The target is phospholipase A2 from turtles (Testudines).

Target sequence: MKSLFAVTLLIACTLSEAQGSLLEFRKMINQATSKSALLSYYGYGCYCASDGRGEPKDATDWCCHAHHCCYKRLKSSGCSGSRQRYSYTYKDGNILCALGGWCEEQVCDCDKNTALCLERNLKTFNNRYVRYRDRKCTGFTPRC

Starting antibody Fv, numbered sequentially along each chain: VH: EVQLLESGGGLVQPGGSLRLSCAASGFTVINFLMNWVRQAPGKGLEWVSSISQGDGDTYYADSVKGRFTISRDNSKNTLYLQMNSLRAEDTAVYYCAGLNLDIPVDVWGQGTTVTVSS VL: DIQMTQSPSSLSASVGDRVTITCRSSQRIGILLNWYQQKPGKAPKLLIFVASSLYSGVPSRFRGSGSETDFTLTISGLQPEDSATYYCQQLWSNSHTFGGGTKVEIK

Nothing here is measured in a lab: all structures and binding effects are computed predictions.

## Step 1: Heavy 102, light 56

Q: What do heavy D102->M and light S56->W do?

A: Predicted affinity falls sharply, and no reliable pose emerges. Heavy D102, in CDR-H3, hydrogen-bonds to target S36 and the backbone of A37 and L38, while light S56 has no stable contact. Methionine probably cannot replace those bonds.

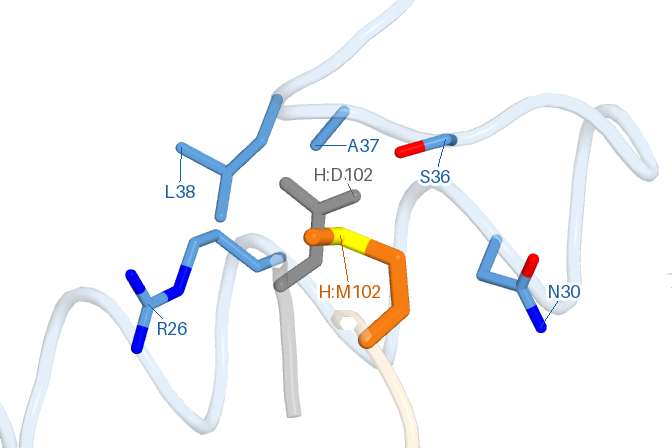
Heavy D102->M near target S36, A37 and L38, with the old side chain gray, the new one orange and target residues blue. Each close-up shows one of several predicted models, with close polar atoms joined by dashes; the text counts only contacts that most of the models share.

## Step 2: Heavy 101, light 54

Q: How do heavy L101->Y and light L54->F fare?

A: They are predicted to diminish binding. Tyrosine keeps leucine's contacts with target L38 and L39, and light F54 merely grazes target I11. But the pose moves, perhaps to accommodate tyrosine's ring, and heavy D102 loses its bond to target L38.

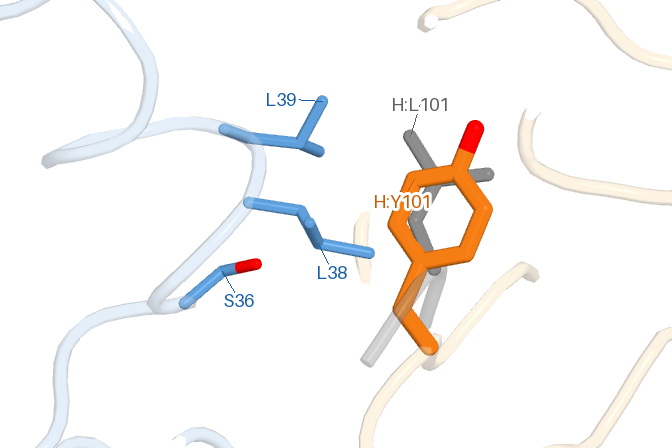
Heavy L101->Y beside target L38 and L39.

## Step 3: Light 28 and 30

Q: What about light R28->Q and G30->A, both in CDR-L1?

A: The pair is predicted to be neutral, so the baseline stays. Although the pose shifts, light 28 remains off the interface and light 30 still only brushes target Y42.

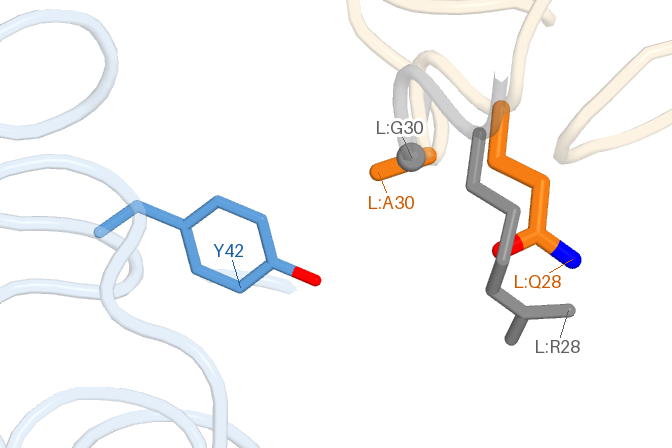
Light R28->Q and G30->A with target Y42.

## Step 4: Heavy 53, light 50

Q: What follows from heavy Q53->I and light V50->Y?

A: The design is predicted to bind much more weakly and cannot be placed confidently. In the baseline, heavy Q53 rests against target S36 and light V50 skims target L38. Either isoleucine's branching or tyrosine's bulk could disturb that fit.

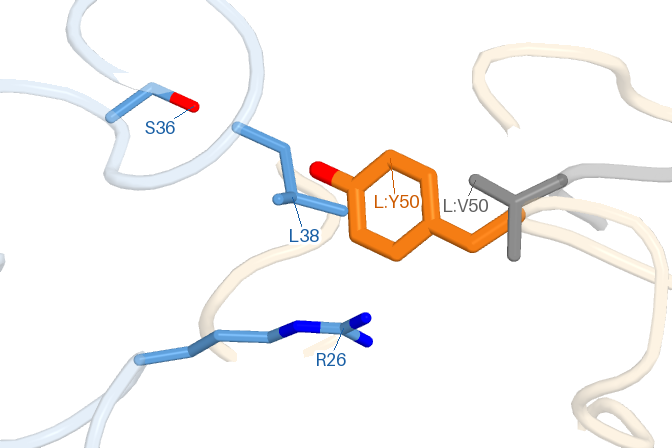
Light V50->Y with target R26, S36 and L38.

## Step 5: Heavy 103, light 94

Q: What happens with heavy I103->F and light N94->S?

A: Predicted affinity rises sharply, and both edits enter the baseline. Heavy I103 has no lasting contact, whereas phenylalanine reaches target K27 and N30, plausibly because its ring offers a broader packing surface. Light 94 gives up a faint contact with target R131.

The shifted pose adds hydrogen bonds from heavy Q53 and D102 to target N30, and from the light L91 backbone to target R131. Either edit may contribute.

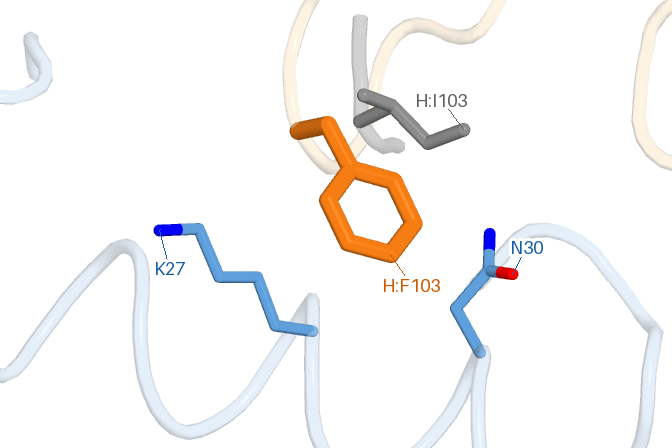
Heavy I103->F beside target K27 and N30.

## Step 6: Heavy 57, light 31

Q: How does the baseline respond to heavy D57->Y and light I31->T?

A: The edits are predicted to be deleterious. Tyrosine makes fuller contact with target N127, but light 31 loses its packing and backbone hydrogen bond with target Y42, and light L32 lets go of that ring too. Smaller, more polar threonine may suit the aromatic surface poorly.

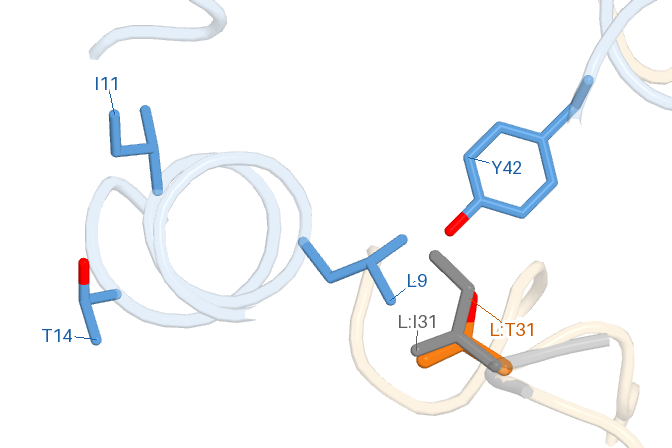
Light I31->T with target T14 and Y42.

## Step 7: Light 32 and 50

Q: What do light L32->W and V50->L bring?

A: Predicted affinity falls. Tryptophan reaches beyond target Y42 to L38, L39 and R131, while light 50 stays against target L38. However, heavy F103 leaves target N30 and light I31 stops packing against target Y42, suggesting that added bulk displaces useful contacts.

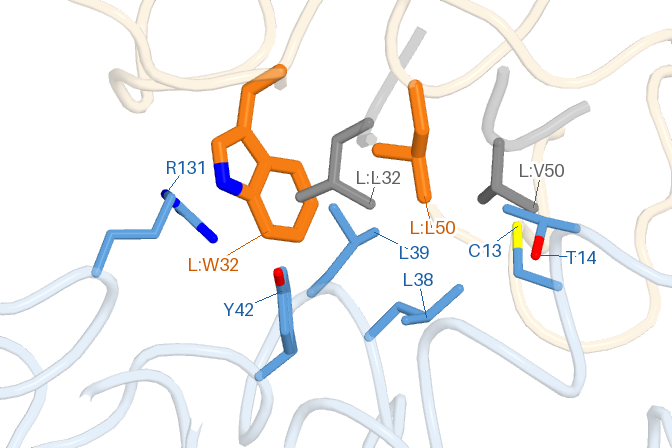
Light L32->W and V50->L among target L38, L39, Y42 and R131.

## Step 8: Heavy 102, light 53

Q: What is the effect of heavy D102->N with light S53->G?

A: This design is predicted to bind more weakly. Asparagine keeps only target N30, and the shifted pose pulls heavy F103 off target K27 and N30. Light 53 stays marginal. Though similar in shape, a neutral amide probably holds backbone NH groups less well than a charged carboxylate.

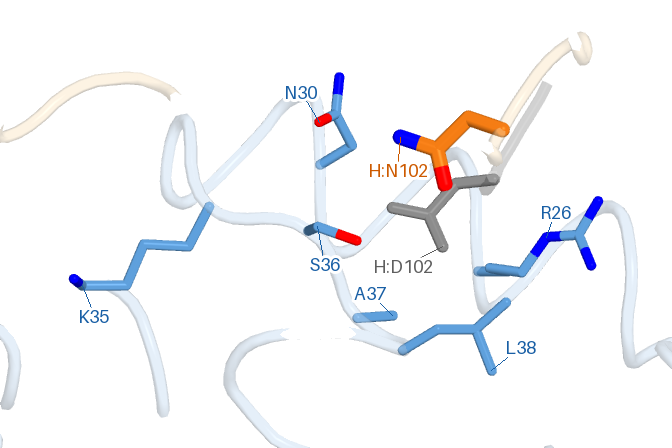
Heavy D102->N with target N30, S36, A37 and L38.

## Step 9: Heavy 53 and 104

Q: Where do heavy Q53->L and P104->Q lead?

A: They are predicted to boost binding and are carried forward. Leucine stays against target S36 but gives up glutamine's hydrogen bond to target N30, and light V50 loses target L38. Heavy 104 gains a contact with target L23. That contact, or a loop freed from proline's constraint, may outweigh the losses.

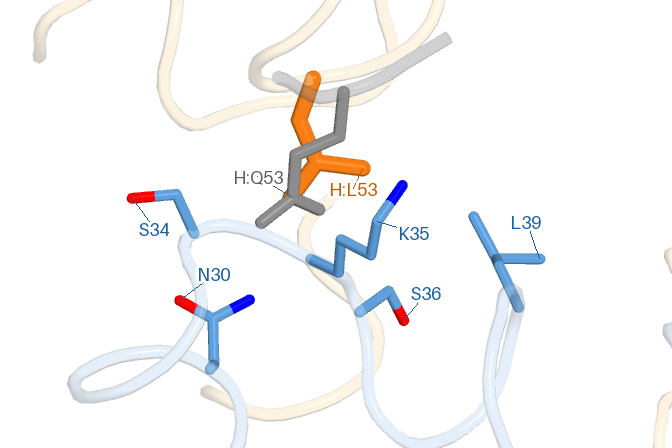
Heavy Q53->L near target N30 and S36.

## Step 10: Heavy 102, light 52

Q: What if heavy D102->N comes with light S52->T?

A: Predicted affinity falls steeply, leaving no dependable pose. Light S52 only grazes target Q19, so the likelier cause is disruption of the aspartate's bonds to target S36, A37 and L38.

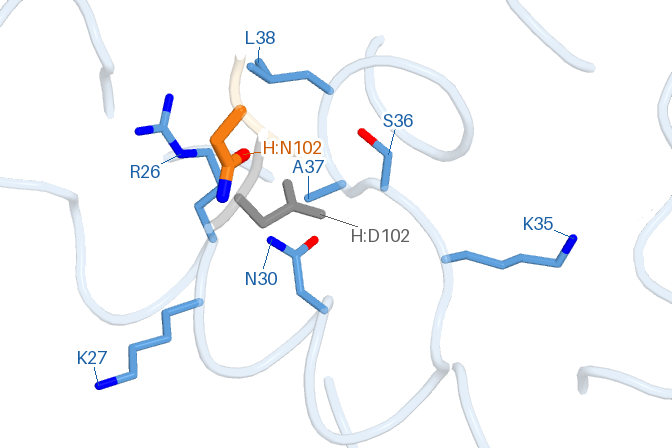
Heavy D102->N near target R26, S36, A37 and L38.

## Step 11: Heavy 33, light 52

Q: How do two new charges, heavy L33->D and light S52->K, fare?

A: They are predicted to be strongly deleterious. Heavy L33 nestles against target L39, which aspartate hardly reaches, and light K52 finds no steady partner. Replacing a hydrophobic contact with a charge is probably costly here.

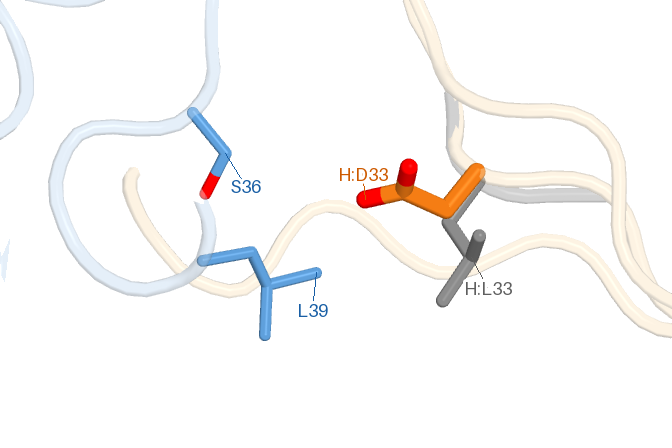
Heavy L33->D beside target S36 and L39.

## Step 12: Light 55 and 95

Q: What comes of light Y55->H and S95->P?

A: The design is predicted to bind more tightly and becomes the baseline. Neither position has a stable target contact before or after, so the contacts do not explain the gain.

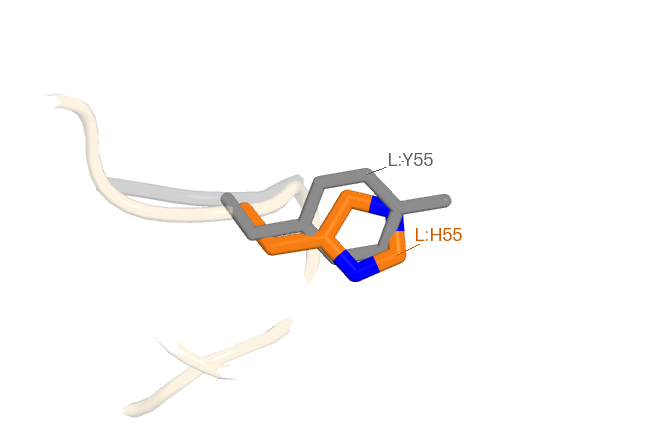
Light Y55->H, with no target residue near enough to draw.

## Step 13: Heavy 57, light 31

Q: What about heavy D57->N and light I31->F?

A: The pair is predicted to diminish binding greatly. Heavy 57 still just brushes target N127. Phenylalanine contacts target L9, L38 and Y42, but the backbone bond to Y42 disappears. Its bulk may drive the accompanying shift, which separates heavy N100 from target N30 and heavy L101 from target L38.

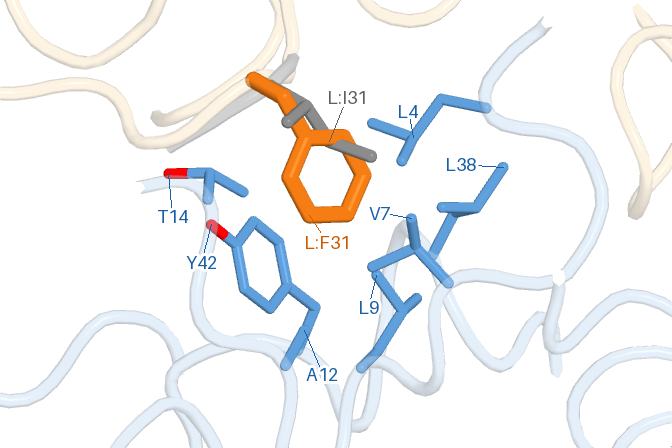
Light I31->F near target L9, L38 and Y42, with the old binder overlaid on the new pose.

## Step 14: Heavy 54 and 102

Q: What do heavy G54->S and D102->N do together?

A: Predicted affinity falls a long way. Heavy 54 loses its faint touch on target S34, and asparagine only skims target N30 and L38. The pose moves, breaking the salt bridge between heavy D55 and target K35. This again suggests that aspartate anchors the binder.

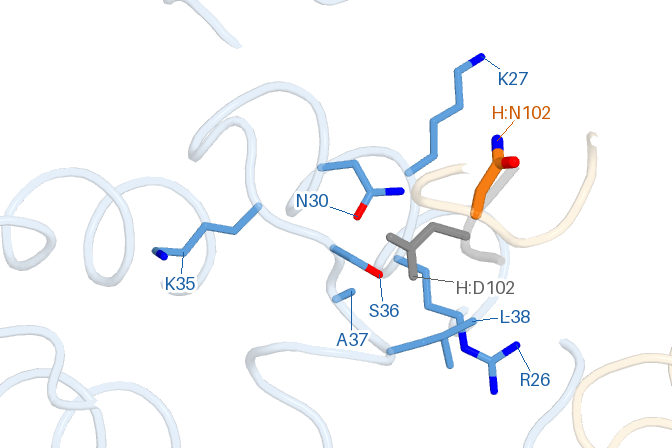
Heavy D102->N with target N30, K35, S36 and L38.

## Step 15: Heavy 57, light 32

Q: How does heavy D57->H combine with light L32->W?

A: The result is predicted to bind far more weakly, with no trustworthy pose. In the baseline, heavy D57 is peripheral, while light L32 sits against target L38 and Y42. Tryptophan may crowd that spot, though histidine's share is unknown.

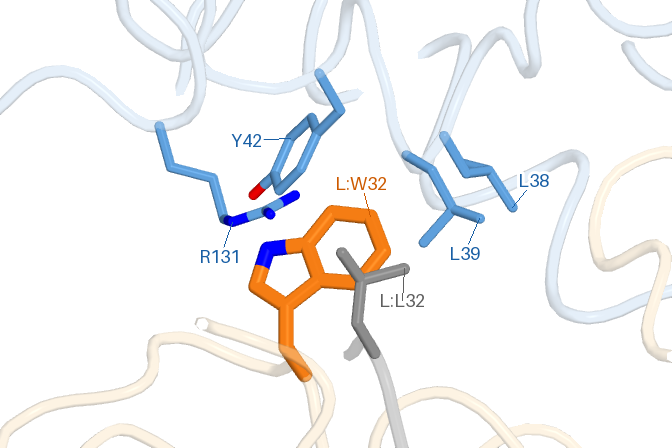
Light L32->W among target L38, L39, Y42 and R131.

## Step 16: Heavy 53 and 102

Q: What happens with heavy L53->H and D102->L?

A: They are predicted to be highly deleterious. Histidine loosens the contact with target S36. Leucine, whose side chain cannot hydrogen-bond, leaves the target's S36 loop and lies against R26 and K27. The displaced binder also loses its salt bridge to target K35.

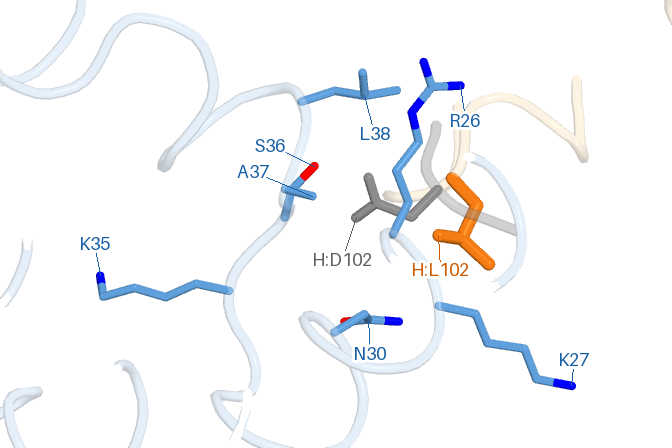
Heavy D102->L with target R26, K27 and S36.

## Step 17: Heavy 53, light 92

Q: What is the effect of heavy L53->S and light W92->V?

A: Predicted affinity falls. Serine trades packing for hydrogen bonds to the target backbone at S34 and S36. Valine keeps target R131, but both light 92 and light I31 lose target Y42, and heavy L33 leaves target L39. The shifted pose's new polar contacts apparently cannot repay the lost packing.

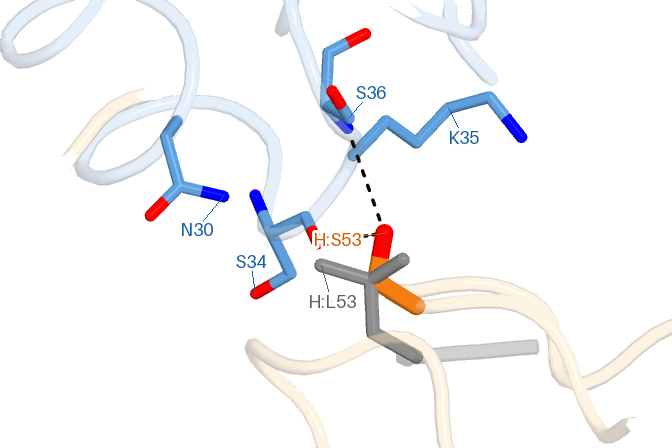
Heavy L53->S near target S34, K35 and S36.

## The resulting design

The best design is the baseline from step 12, carrying heavy Q53->L, I103->F and P104->Q, and light Y55->H, N94->S and S95->P. Its interface is confidently modelled, and it is predicted to bind much more tightly than the start.

Final sequence: VH: EVQLLESGGGLVQPGGSLRLSCAASGFTVINFLMNWVRQAPGKGLEWVSSISLGDGDTYYADSVKGRFTISRDNSKNTLYLQMNSLRAEDTAVYYCAGLNLDFQVDVWGQGTTVTVSS VL: DIQMTQSPSSLSASVGDRVTITCRSSQRIGILLNWYQQKPGKAPKLLIFVASSLHSGVPSRFRGSGSETDFTLTISGLQPEDSATYYCQQLWSSPHTFGGGTKVEIK

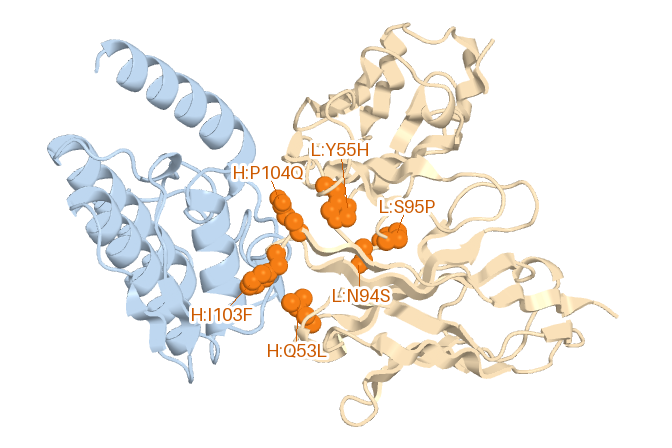
The final complex, with the target pale blue, the binder pale orange and side chains that differ from the start as orange spheres.

## What this target wants

The predictions favor a polar anchor surrounded by fitted hydrophobic side chains. The anchor is aspartate at heavy 102, bonded to target S36 and the backbone of A37 and L38. Heavy N100 adds a hydrogen bond to target N30, and acidic heavy D55 pairs with target K35.

Around it, leucines at heavy 33, 53 and 101 cover target S36, L38 and L39, while aromatic heavy F103 lies against the target helix at K27, N30 and Q31. Light I31, L32 and W92 gather around target Y42, and the backbones of light L91 and W92 hold target R131.

Because the edits come in pairs, individual preferences are inferences. Still, the predictions argue against replacing heavy D102, even with asparagine, putting a charge at heavy 33, shrinking light 31 or 92, or enlarging heavy 101 or light 31, 32 or 50. They favor keeping this central fit over adding contacts at its expense.